# Side-chain changes in a minibinder against a DUF4019 protein

Our target is a DUF4019 domain-containing protein from Pontibacterium sp.

Target sequence: MTKFSEAVSNSEDWLKITDHESSSESWLAASPYFQTQISCRDWEKQFSQARGPLGAVLSRTVDDAQGYTPPSDIPSGEYVIVTFVTNFENKPGVIESVTNQKQPDGRWAVVGYFIK

Starting binder sequence: KILEVEVRVGGETYTFIKYSEKFSPQQIFILVLEILNFVRQIKSNEEPEFSFFLKTKDDDDSSFASVSINDDDEDEWILELLRALLRFVEKQQ

Structure prediction before any mutation:
Amino acid sequence: MTKFSEAVSNSEDWLKITDHESSSESWLAASPYFQTQISCRDWEKQFSQARGPLGAVLSRTVDDAQGYTPPSDIPSGEYVIVTFVTNFENKPGVIESVTNQKQPDGRWAVVGYFIK
Amino acid sequence: KILEVEVRVGGETYTFIKYSEKFSPQQIFILVLEILNFVRQIKSNEEPEFSFFLKTKDDDDSSFASVSINDDDEDEWILELLRALLRFVEKQQ
Repeated sequence: MTKFSEAVSNSEDWLKITDHESSSESWLAASPYFQTQISCRDWEKQFSQARGPLGAVLSRTVDDAQGYTPPSDIPSGEYVIVTFVTNFENKPGVIESVTNQKQPDGRWAVVGYFIK
Repeated sequence: KILEVEVRVGGETYTFIKYSEKFSPQQIFILVLEILNFVRQIKSNEEPEFSFFLKTKDDDDSSFASVSINDDDEDEWILELLRALLRFVEKQQ
């Protein structure tokens, strides 16, 4: 009965890839939209800069999942943003957000990642 | 082009930065969602204040706008920020 359970699962699966050593796998697994916004090389650099100082993931908890429909002026579909509270080895209580967009085939794909 | 959105809330300033040759409405919508999600995590009684900057390369000649959004309805909050950012960006493109 979890609202947006498929988008939450997609975000969790994608984050497991990001937790792996290879950022290129997370880029490949993201949406075509994501891939047009940033090159694989730039993604690897930015991700390493953001996550590298934080150390290993000690725990990660889903905090929220919210659905949004864009106004008619914005193309394409349903969006769900999933928020995690993640404790890293070097910094507790970090907020990670994964934005998912429903694809034409009905699957969810990552269109954004934010960590602060 | 570099789009910067500064969010002031609770005595702190947070900066969101996006790079693009031309900002699409979809890019702006996703940015608004990221900002909303972040602002909700900040437990403050103060209303957020937004400053928009659009810069090109090395030029410090930036367009600037400032808005305050205090709508309690989350959908209206999103629309208000989205419209403000779209107007700001479209004026420069």

Every verdict on binding here is computed from a predicted structure, and neither is measured.

1. We begin with two changes to the binder, L33Y and F38V, and predicted binding is far weaker than for the starting design. Both sit in helix 1, where L33 rests against target Y68 and F38 against target F114 and K116. The mutant cannot be placed reliably, so crowding by tyrosine and lost packing with valine are both plausible. The starting design remains our incumbent, the best so far.

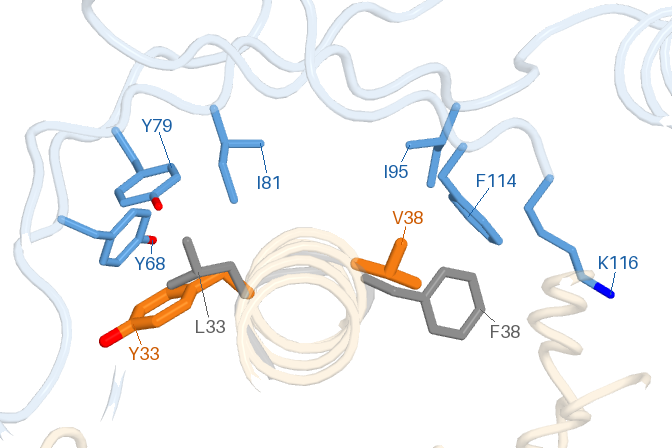
L33Y and F38V near target Y68, F114 and K116, with old side chains gray, new ones orange and target residues blue. Here and below, any dashes link polar atoms that lie close in one sampled model; a bond that most other predictions lack is treated as absent in the text.

2. Y14E, in the binder's strand 2, is predicted to be tolerated. The tyrosine has no steady partner, whereas glutamate forms a salt bridge with target K116. Exposed charge pairs compete with water, which may explain why nothing is gained. We keep the incumbent.

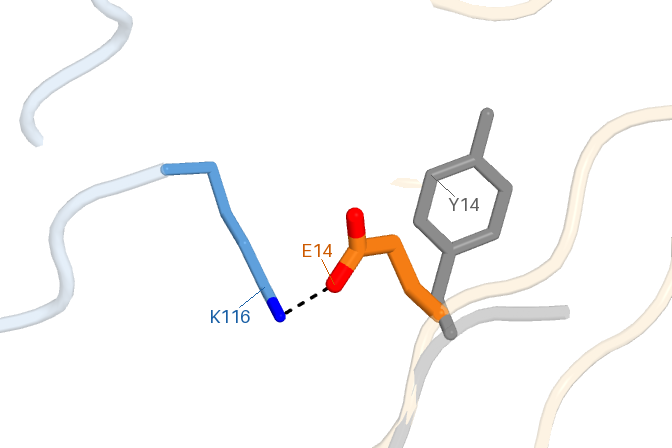
Y14E beside target K116.

3. Together, P25D and L33D are predicted to be severely damaging. In the incumbent's helix 1, P25 only grazes target D73 and I74, while L33 leans on target Y68. The mutant has no dependable bound arrangement. One aspartate may repel D73, and the other may put a charge in a hydrophobic contact, but we cannot separate their effects.

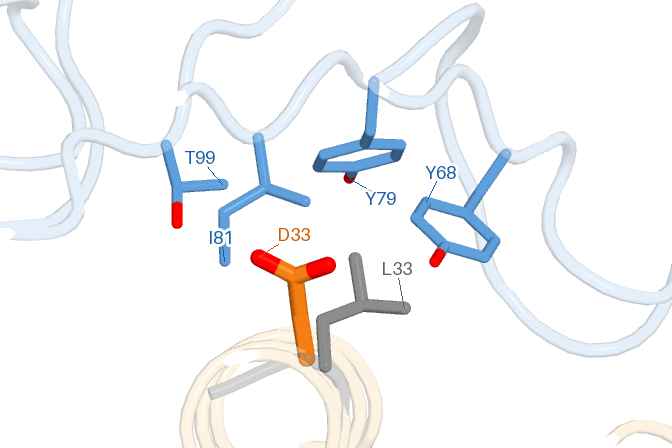
L33D laid onto the incumbent's pose, near target Y68, Y79 and I81.

4. With P25K, predicted binding is essentially unchanged. Lysine reaches farther than proline, lying against target D73 and I74 and pairing with the charge of D73. Again an added salt bridge brings no clear benefit, and the incumbent stays.

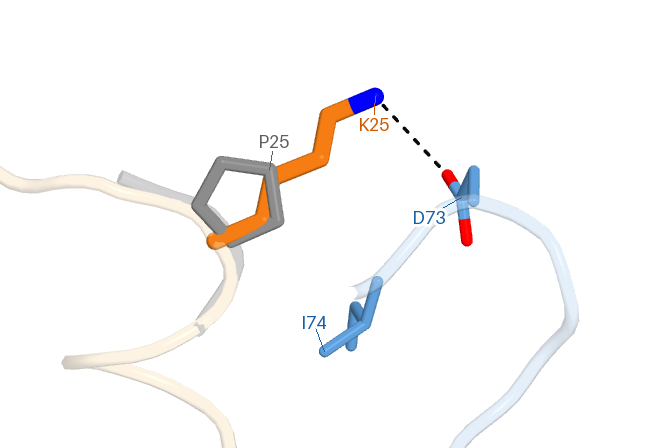
P25K beside target D73 and I74.

5. Back in strand 2, F16E is computed to be neutral. The phenylalanine lies against target F114 and K116, while glutamate finds no lasting contact, and binder T15 loses its backbone hydrogen bond to K116. Binder Y14 now meets F114, perhaps compensating. The change is not kept.

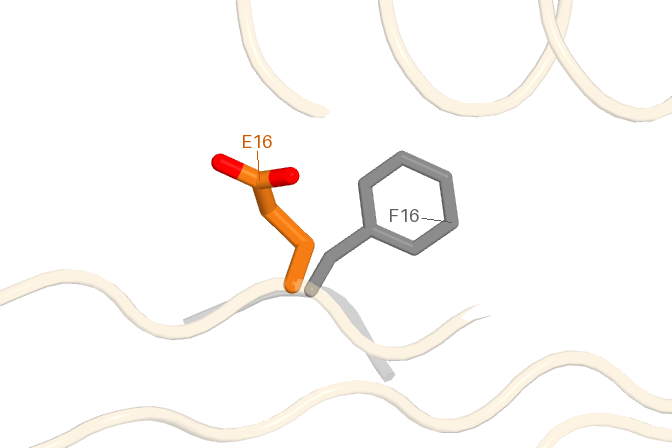
F16E, with the old binder laid onto the new pose and no target residue close enough to draw.

6. I30R is predicted to diminish binding sharply. This helix 1 isoleucine nestles among target Y33, Y79 and V111, and with arginine the model finds no convincing complex. A long, charged side chain probably suits that hydrophobic patch poorly, since burying it costs its contact with water.

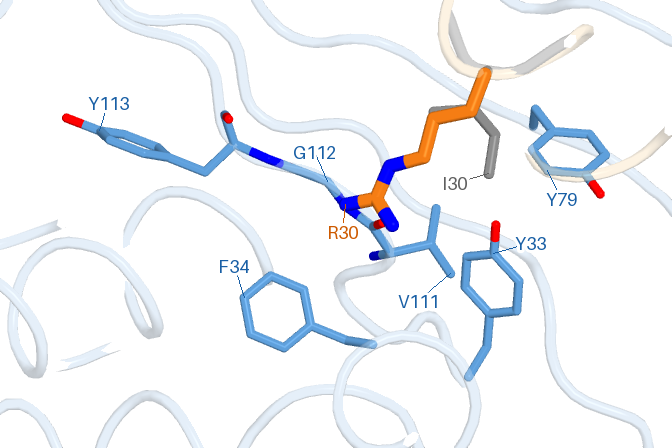
I30R laid onto the incumbent's pose, among target Y33, Y79 and V111.

7. One helical turn away, Q27R leaves predicted binding about level. Glutamine touches target Q37 and hydrogen bonds to it, and arginine does both as well. One long polar side chain seems to stand in for another, and the incumbent holds.

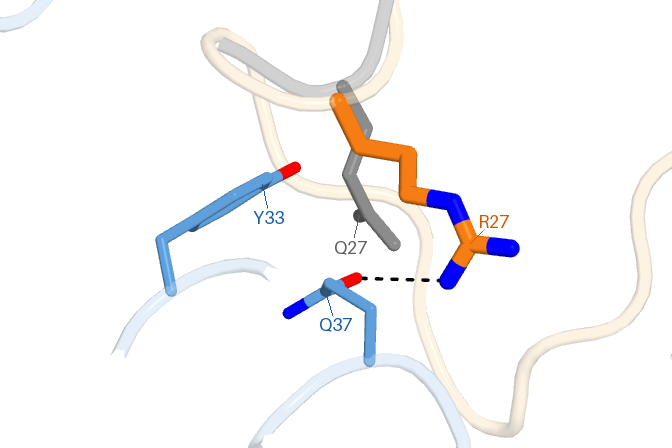
Q27R near target Y33 and Q37.

8. The mutant combining Q26D, L33M, R40W and L82K is computed to be highly unfavorable. In the incumbent's helix 1, Q26 hydrogen bonds to target Y79, L33 meets target Y68, and R40 pairs with target D64. From helix 2, L82 covers target P71 and I74. Several contacts are at risk together, and without a trustworthy model of the mutant complex we cannot single out a cause.

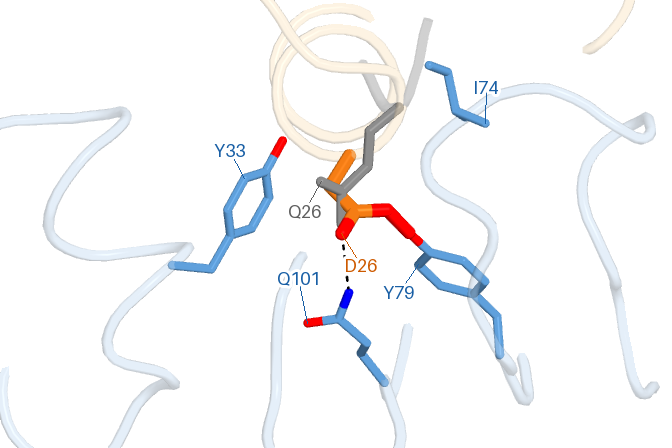
Q26D near target Y33, I74, Y79 and Q101.

9. N37G, in helix 1, is predicted to be tolerated. Asparagine contacts target I81 and hydrogen bonds to target T83, while glycine hardly reaches either. Those contacts may be dispensable, or offset by new ones such as binder L33 against target Y79. We stay with the incumbent.

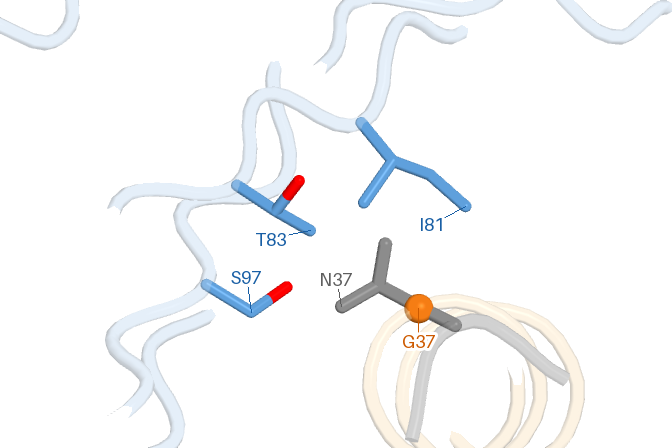
N37G near target I81, T83 and S97.

10. Q27L is predicted to boost binding. The glutamine's contacts with target Q37 give way to a backbone hydrogen bond with target Y33. Leucine's side chain cannot supply that bond, so the contacts do not fully explain the gain. Its preference for helices may help seat helix 1. This mutant becomes the incumbent.

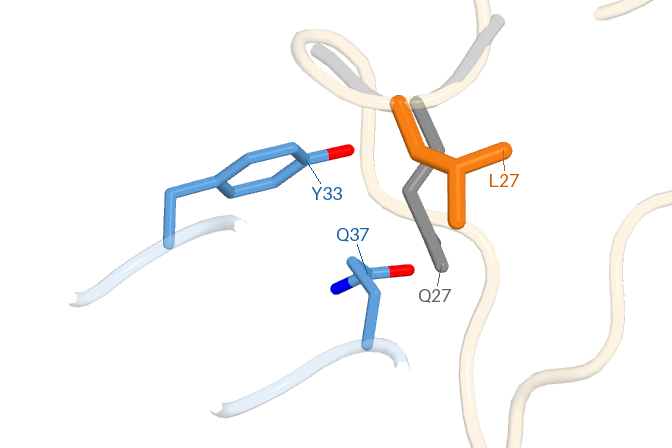
Q27L near target Y33 and Q37.

11. With L27V and I30L, predicted binding is weaker. Valine touches target Y33 without the backbone hydrogen bond. Leucine at binder position 30 keeps target Y33, Y79 and V111 but loses T99, and strand 2 loses contacts with target K116. Both changes preserve hydrophobicity, which suggests that shape matters at one or both sites.

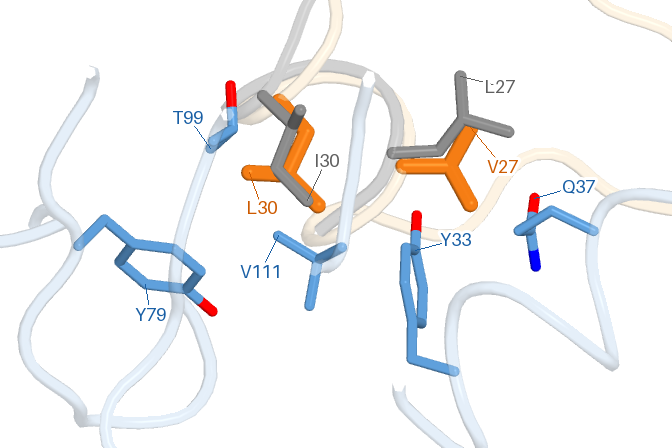
L27V and I30L among target Y33, Q37, Y79, T99 and V111.

12. The pair F29L and R40E, both in helix 1, is predicted to be advantageous. Leucine retains target P70, I74 and Y79 but lets go of P71. Glutamate keeps the hydrogen bond to target Y68 and gives up the salt bridge with target D64. These losses hardly explain a gain, but new hydrogen bonds from binder S20 to target Q37 and binder E34 to target T99 may contribute. Both changes carry forward.

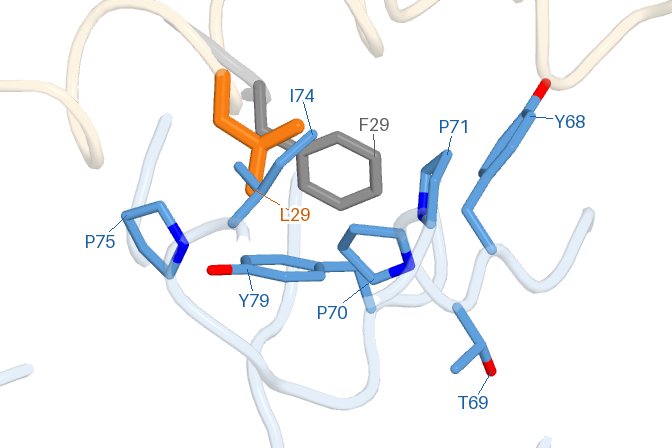
F29L among target P70, P71, I74 and Y79.

13. Next come P25K, L29W, L36Y and Q41R, a helix 1 combination computed to be favorable. Tryptophan keeps leucine's partners and adds target T69 and P71, plausibly because a broad ring suits this proline-rich loop. Lysine trades proline's contact with target P75 for I74 and a salt bridge to D73. Arginine replaces glutamine's hydrogen bond to target T83 with packing against T83 and I95 and a salt bridge to D63. Tyrosine, like leucine before it, meets target Y68. P25K alone is neutral in the starting design, and we cannot assign the credit here. All four join the incumbent.

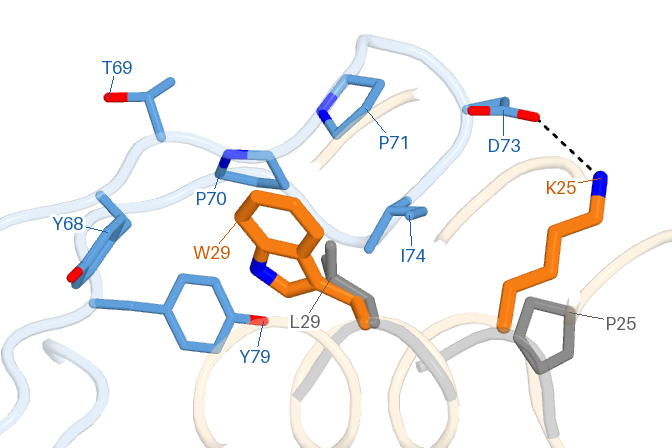
L29W and P25K near target T69, P70, P71, D73, I74 and Y79.

14. F38Y makes little difference to predicted binding. The ring still meets target F114 and K116 and now also touches I95. The site appears to accommodate a hydroxyl without rewarding it, so the incumbent keeps phenylalanine.

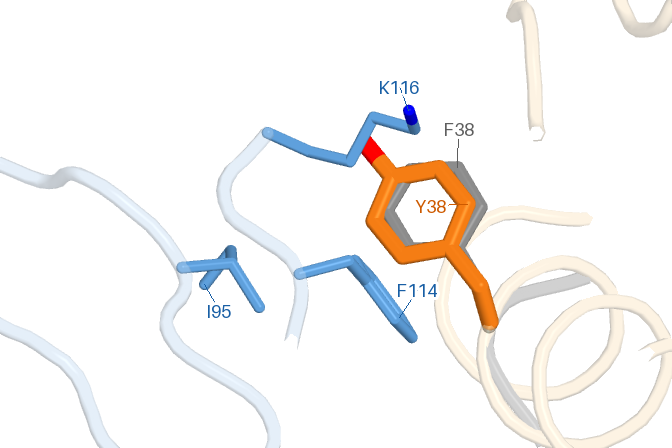
F38Y beside target I95, F114 and K116.

15. E34W, in helix 1, is predicted to be damaging. Glutamate lies against target F114, and tryptophan adds target K116. However, the binder's strand 2 loses the contacts of F16, Y19 and S20 with target F114, Q46 and Q37, respectively. The new ring may gain its contact at that strand's expense.

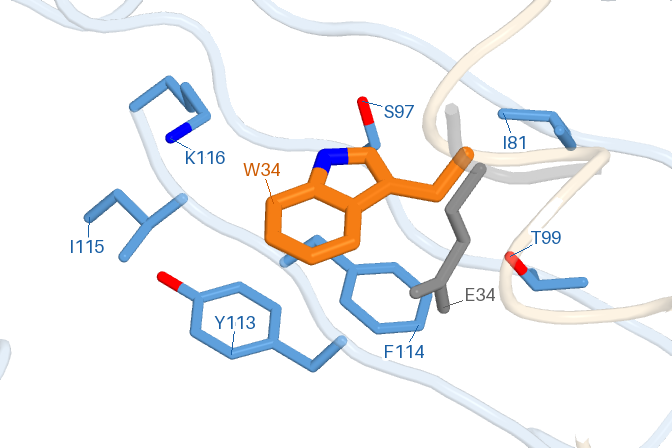
E34W near target T99, F114 and K116.

16. Predicted binding is weaker when E34Y accompanies L79V. Tyrosine keeps target F114 and adds S97, but binder F16 and F38 both lose F114, and binder S20 loses its bond to target Q37. In helix 2, valine gives up leucine's faint touch on target P71. The pattern resembles E34W, although either change could contribute.

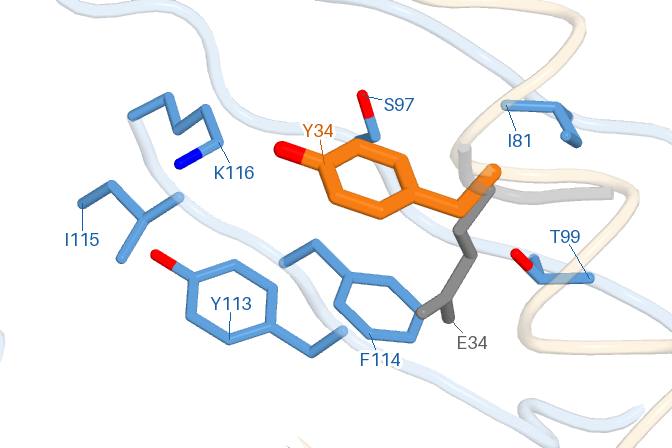
E34Y near target S97, F114 and K116.

17. E34Q with E40R is computed to be unfavorable. Glutamine still meets target F114, and arginine restores the salt bridge to target D64 where binder E40 has no steady partner. Yet binder Y19 and S20 lose target Q46 and Q37. Glutamine is about glutamate's size, so bulk at position 34 is an unlikely explanation here, and charge at either site may matter.

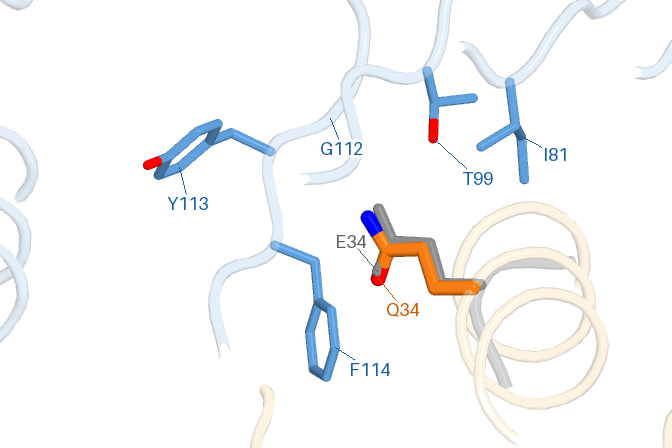
E34Q near target T99, Y113 and F114.

The best design overall is mutant 13, which differs from the start by P25K, Q27L, F29W, L36Y, R40E and Q41R. Its interface is modelled with confidence, and its predicted binding is far stronger than the starting design's.

Final binder sequence: KILEVEVRVGGETYTFIKYSEKFSKQLIWILVLEIYNFVERIKSNEEPEFSFFLKTKDDDDSSFASVSINDDDEDEWILELLRALLRFVEKQQ

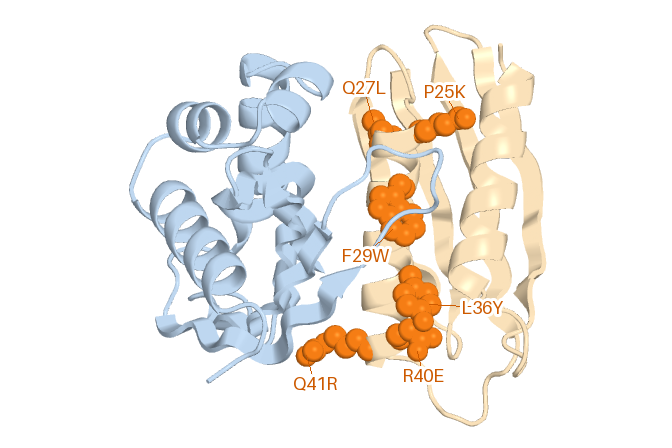
The final complex, with the target pale blue, the binder pale orange and side chains that differ from the start as orange spheres.

So what does this target want? The predictions favor a helix with a hydrophobic center: binder I30 against target Y33, Y79 and V111, binder L33 and Y36 against target Y68, and an aromatic ring at binder position 38 against target F114 and K116. They also favor leucine at binder position 27 and, as part of a combination, tryptophan at 29 along the target's proline-rich loop.

Around that center, the favored design is polar. Binder K25 and R41 pair with target D73 and D63, and binder Q26 hydrogen bonds to target Y79 and Q101. It has glutamates at 34 and 40, and its strand 2 reaches target Q37, Q46, F114 and K116.

The predictions argue against arginine at binder position 30 and tryptophan at 34. Less directly, they discourage other replacements of E34 and any of L33, since those are tested only alongside further changes. An extra salt bridge alone need not strengthen predicted binding, so weigh each new contact against what the rest of the interface loses.